User: An asparagine stands out beside leucines and a methionine on the helical surface of my target, an HPt domain-containing protein from Gammaproteobacteria. What makes a nanobody suit this site?

Target: MNMARLNMSQIDELKDLMEEAFADLVETYISDCEEKITRLRAAIEASDAPLSAEISHSLKGSSANICAEDLSDLFKAIEDQARLDNLSQMPQPFSDVQDEYQRVKGALQNLL

Starting nanobody: EVQLVESGGGLVQAGGSLRLSCVASGITLDDYLLAWYRQPPGNERDWVATIFGDLTFYADSVKGRFTVSRDNAKNTLYLQMNSLEPEDTATYYCWDLGQRIWGQGTLVTVSS

Reply: The structures and binding effects described here all come from computational prediction, with no laboratory measurement behind them. The starting nanobody has no reliable placement on the target. Each step mutates the best design so far and is compared with it.

User: What do L55R and L97K do to the starting nanobody?

Reply: Together they come out ahead in the prediction, and both are kept. The binder now has a defined position. In CDR2, R55 rests against target T28 and forms a salt bridge with target D32, while K97 in CDR3 lies against target L14. Charge pairing may help orient the binder, but neither mutation can be credited alone.

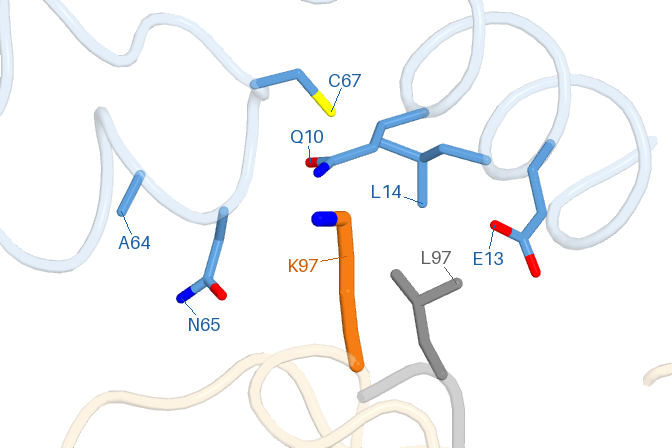
L97K is shown near target Q10, L14 and N65, with the old side chain gray, the new one orange and target residues blue. These views use one predicted model apiece and draw its polar contacts as dashes; only those that persist from model to model count as bonds in the text.

User: What about K97Y?

Reply: It ranks worse, so K97 stays. The lysine lay against target L14, whereas with tyrosine the binder cannot be placed reliably. A rigid ring may fit poorly where a slender, flexible chain did.

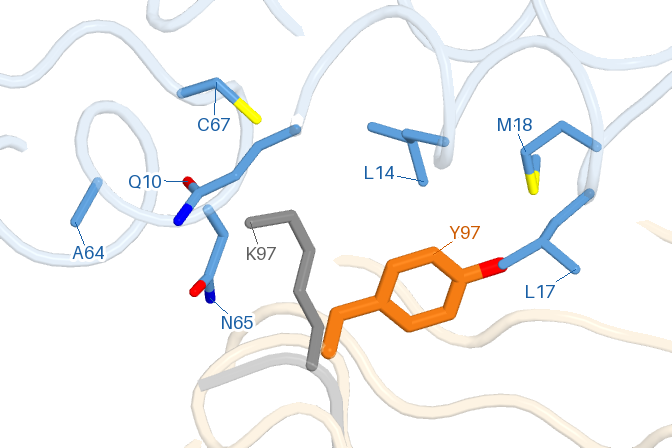
K97Y is shown with target Q10, L14, L17 and N65.

User: And K97Y together with A59F?

Reply: This pair also comes out behind in the prediction and is dropped. Binder A59, in CDR2, only grazed target E20. The placement is again uncertain, so a ring at 59 does not rescue Y97.

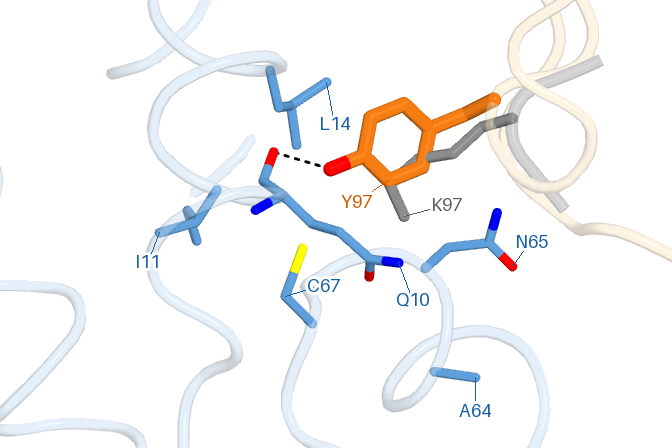
K97Y appears beside target I11, L14 and N65.

User: How does G53L fare?

Reply: It is predicted to bind more tightly and is carried forward. This CDR2 glycine had no stable contact, while leucine reaches target T28, D32 and S62. Binder R55 loses its salt bridge to target D32, so filling the space appears to be worth more than that charge pair.

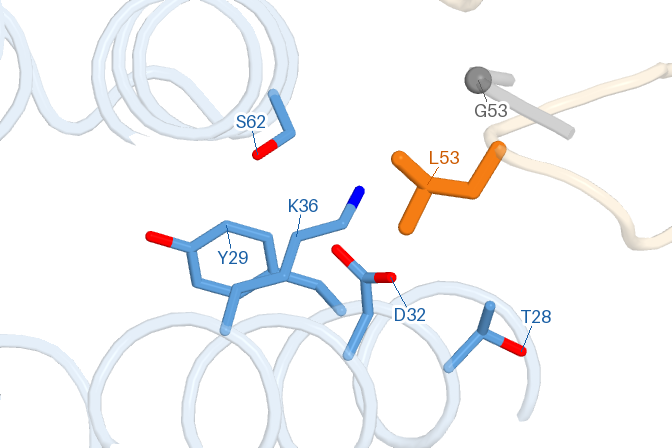
G53L is shown with target T28, D32 and S62.

User: Suppose the next step is Y32F with L53F.

Reply: That ranks worse, and neither is kept. In CDR1, Y32 only brushed target N65, while F32 meets target S58, G61 and S62. However, F53 lacks leucine's contact with target T28, binder F52 leaves target N65, and binder W47 leaves target E19. The new packing apparently fails to repay those losses.

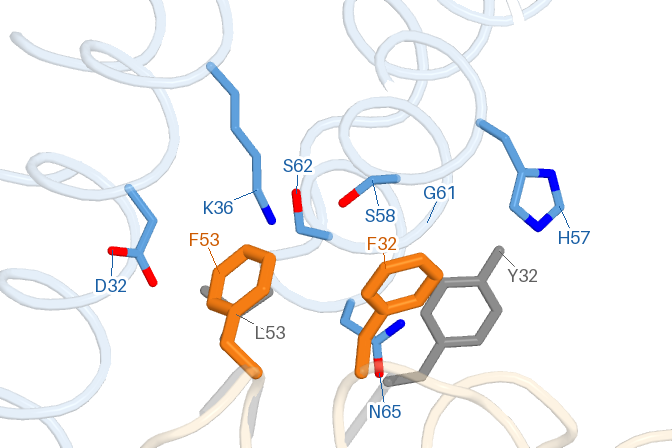
L53F and Y32F are shown with target D32, S58, G61, S62 and N65.

User: What happens with L53Q and F57R?

Reply: The design falls far behind in the prediction and is discarded. Binder L53 lay against target T28, D32 and S62, and F57, also in CDR2, covered target D24, L25 and T28. With polar replacements, no dependable binding position emerges, which suggests that one or both sites need nonpolar packing.

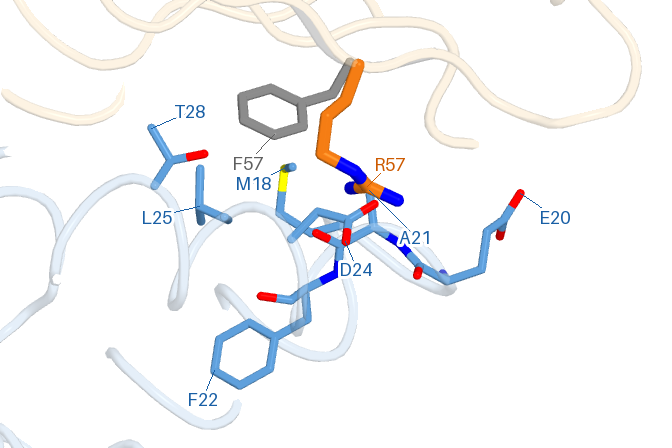
F57R is shown near target M18, D24, L25 and T28, with the variant laid onto the earlier design's pose.

User: And L53N with F57K?

Reply: These rank far worse too, so L53 and F57 remain. The binder shifts: N53 only skims target M18, while K57 meets target D16 and L17 and forms salt bridges with D16 and E19. Binder G98 gains a backbone hydrogen bond to target N65, but binder L33 loses target L25, and binder Y37 loses its packing and hydrogen bond with target L17. New salt bridges seem a poor substitute for the earlier fit.

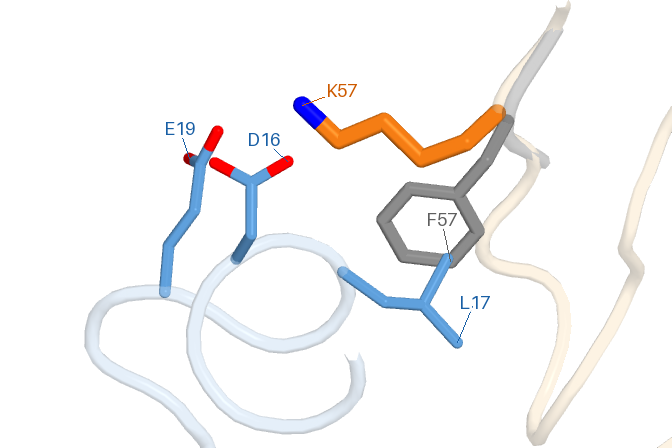
F57K is shown with target D16, L17 and E19, with the old binder laid onto the new pose.

User: What do L33K and W95F give?

Reply: Predicted binding is much weaker, and both are rejected. L33 in CDR1 touched target L25 and N65, with its backbone hydrogen-bonded to N65, and W95 in CDR3 rested on target L17. The variant has no trustworthy placement. Burying a charge or shrinking the ring could each be responsible.

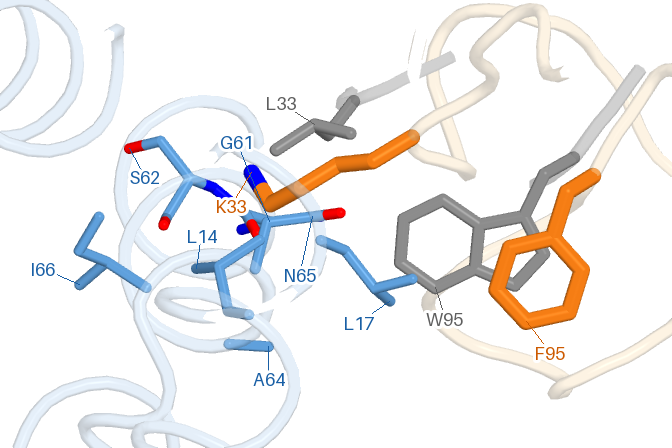
L33K and W95F are shown near target L14, L17 and N65, with the variant laid onto the earlier design's pose.

User: What about D31E?

Reply: It ranks about the same and is not adopted. D31 in CDR1 had no lasting contact, and the longer glutamate reaches a hydrogen bond with target S58. Meanwhile binder W47 loses contact with target E19, perhaps offsetting the gain.

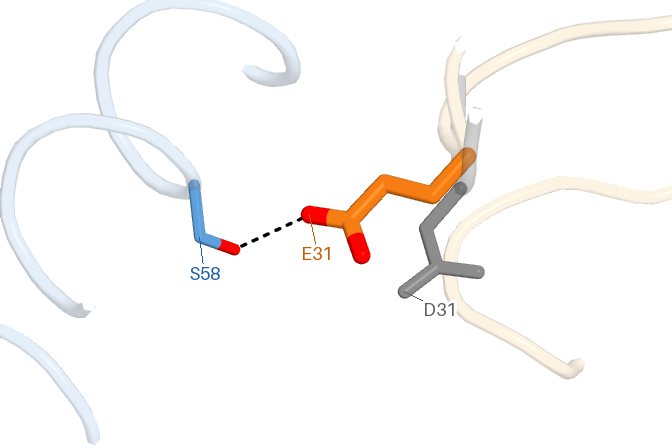
D31E is shown beside target S58.

User: How does T50R do?

Reply: It is predicted to bind more weakly, so T50 stays. This CDR2 threonine touched target M18. Arginine retains that contact and adds packing on target L17 and a hydrogen bond to its backbone, but binder Y37 loses its own bond there, and binder W47 leaves target E19 and A21. The long side chain may crowd its neighbors, at a cost that new salt bridges elsewhere, to target K36 and D24, do not cover.

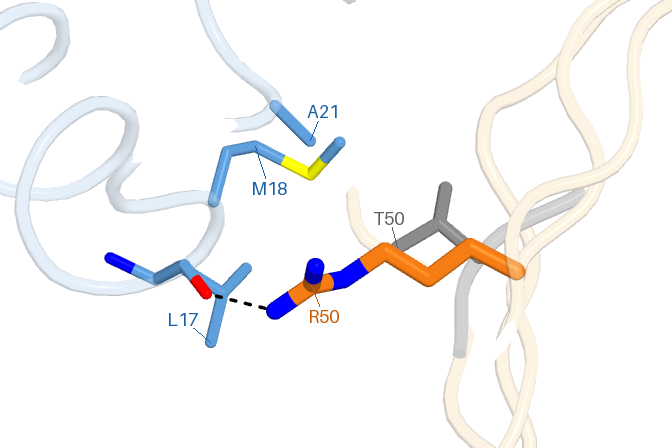
T50R is shown with target L17, M18 and A21.

User: What if D31E is paired with Y32R?

Reply: The pair ranks better and gives the new best design so far. E31 now lies against target S58, and R32, like the tyrosine, only brushes target N65. Elsewhere, binder L33 and W95 gain contact with target L14, and binder F57 with target M18. Since D31E alone made little difference, Y32R seems to matter, alone or with E31, though its own contact doesn't explain why.

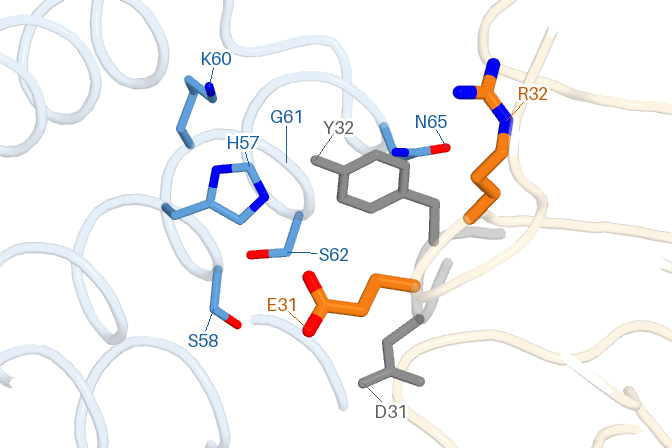
D31E and Y32R are shown with target S58, G61 and N65.

User: What does F57Y do?

Reply: It comes out far behind in the prediction and is dropped. Like phenylalanine, tyrosine covers target M18, D24 and L25, but it trades packing against target T28 for a hydrogen bond. Binder Y37 also loses its bond to the backbone of target L17. Accommodating the hydroxyl may nudge the whole interface.

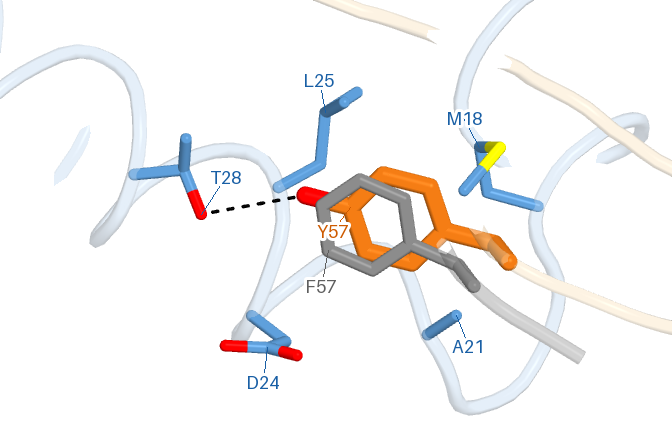
F57Y is shown with target M18, D24, L25 and T28.

User: And E31R with F52I?

Reply: They rank far worse, and neither is retained. E31 touched target S58, and F52 in CDR2 nestled among target L25, Y29, S62 and N65. The variant's position is now uncertain. Losing that ring is a plausible cause, as is a positive charge near target K36, and this step cannot separate them.

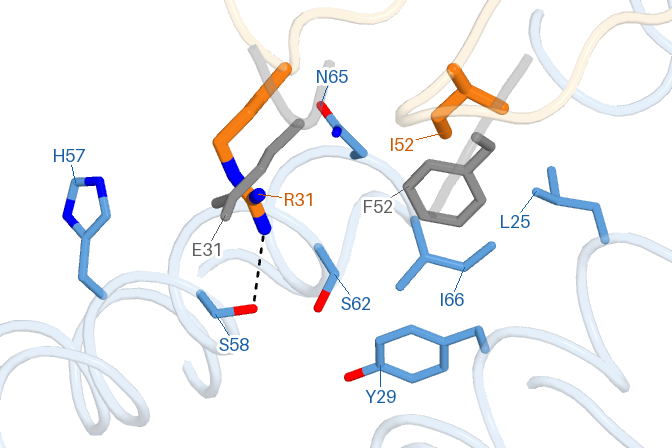
F52I and E31R are shown with target L25, Y29, S58, S62 and N65.

User: How about F57W?

Reply: Weaker binding is predicted, so F57 stays. Tryptophan keeps contact with target M18, L25 and T28, adds A21 and hydrogen-bonds to D24. Binder E31 and R55 also gain salt bridges, to target K36 and D24 respectively. Yet binder W47 loses target M18 and A21, and binder W95 loses target L14, suggesting that the larger ring displaces other packing.

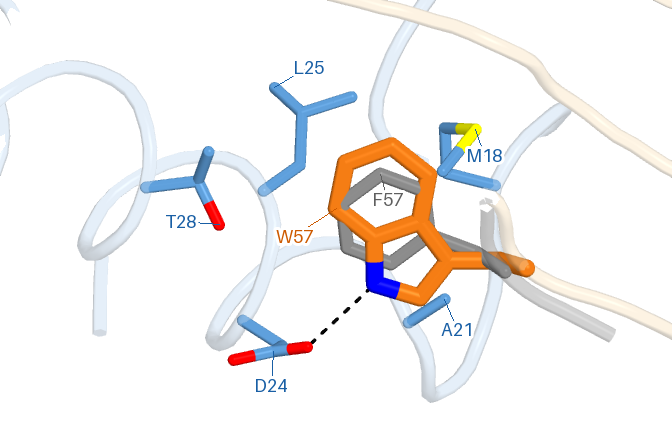
F57W is shown with target M18, A21, D24, L25 and T28.

User: What comes of L29V?

Reply: It comes out ahead in the prediction and is kept. Neither side chain at this CDR1 position contacts the target steadily, but binder E31 gains a salt bridge with target K36, and binder F57 reaches target A21. The effect is presumably indirect, perhaps through the shape of the loop.

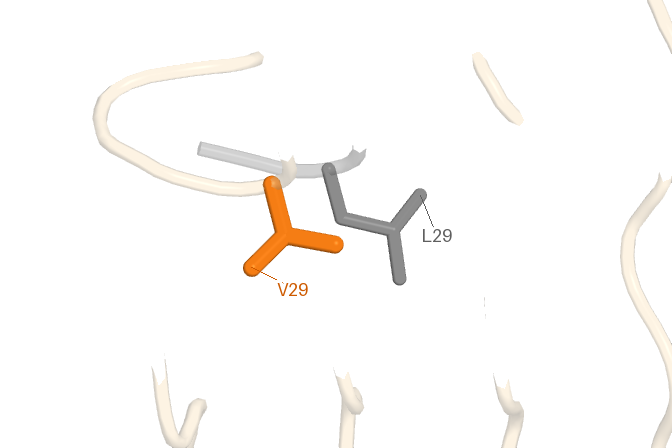
L29V is shown with no target residue close enough to be drawn.

User: What about F57I with A59L?

Reply: This step ranks far worse and is set aside. I57 still meets target A21, D24 and L25 but misses M18, and L59 lacks even alanine's faint contact with target E20. Binder L53 does pick up target S62. Losing the ring's reach to M18 may be the problem, though A59L could contribute.

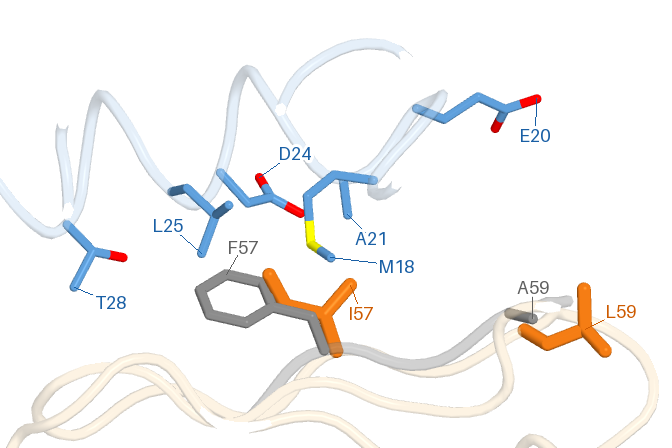
F57I and A59L are shown with target M18, E20, A21, D24 and L25.

User: And R32D?

Reply: It is predicted to bind more weakly, so R32 remains. Both side chains merely graze target N65, but binder E31 loses its salt bridge with target K36. A neighboring negative charge may push that glutamate out of position.

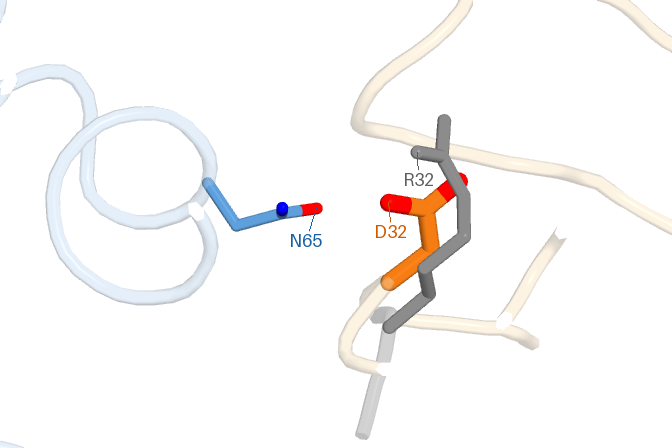
R32D is shown beside target N65.

User: How does K97Q compare?

Reply: It comes out level in the prediction, and K97 is retained. Lysine hydrogen-bonded to target Q10 and touched L14 and N65, whereas glutamine keeps only N65. Binder L33, F57 and W95 also lose contact with target L14, A21 and L17, respectively. The contacts don't explain why this costs so little.

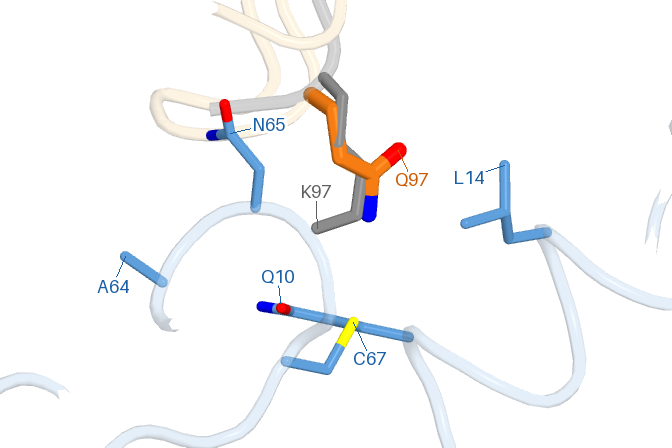
K97Q is shown with target Q10, L14 and N65.

User: What does L53F do by itself?

Reply: It ranks far worse, and L53 stays. Leucine lay against target T28 and D32, while phenylalanine meets D32 and S62. The backbone of binder L33 loses its hydrogen bond to target N65, so the ring may be too bulky to let the binder seat closely.

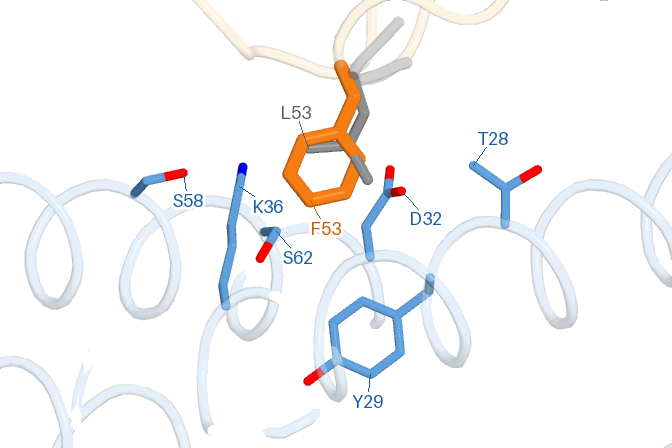
L53F is shown with target T28, D32 and S62.

User: Which design is best overall?

Reply: It carries L29V, D31E, Y32R, G53L, L55R and L97K. It ranks far better than the start, and its interface is predicted with confidence.

Final nanobody: EVQLVESGGGLVQAGGSLRLSCVASGITVDERLLAWYRQPPGNERDWVATIFLDRTFYADSVKGRFTVSRDNAKNTLYLQMNSLEPEDTATYYCWDKGQRIWGQGTLVTVSS

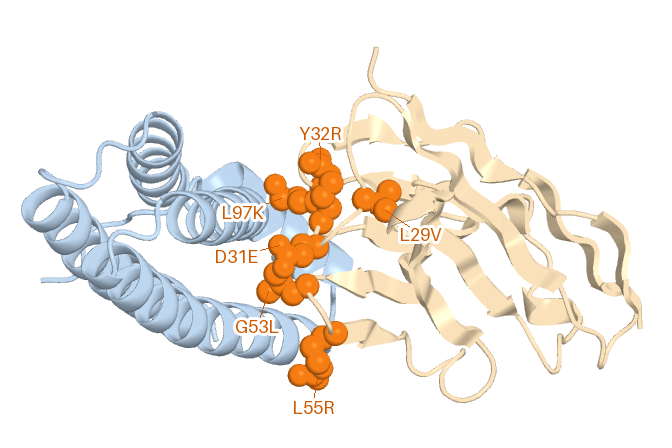
The whole final complex is shown with the target pale blue, the binder pale orange and side chains that differ from the start as orange spheres.

User: So what does this target want from a binder?

Reply: The predictions favor closely fitted nonpolar side chains over target L14, L17, M18 and L25, supplied by binder L33, Y37, W47, F52, F57 and W95, with a small T50 among them. Hydrogen bonds from the binder's L33 backbone to target N65, and from framework Y37 to the target's L17 backbone, appear worth protecting. Position 57 does best with phenylalanine, and position 53 with leucine, which reaches target T28 and D32.

Around that core, the favored design is polar. Binder E31 pairs with target K36 and S58, R55 with target T28, K97 with target Q10, and R100 with target E13, although glutamine serves about as well at 97. Binder V29 and R32 seem to help indirectly.

The predictions disfavor phenylalanine at 53, tyrosine or tryptophan at 57, tyrosine at 97, arginine at 50 and aspartate at 32. They also disfavor making both 53 and 57 polar, and designs replacing L33, F52 or W95 fare poorly, though those changes come only in pairs. Here, an added hydrogen bond or salt bridge is generally not predicted to repay disturbed packing in the core.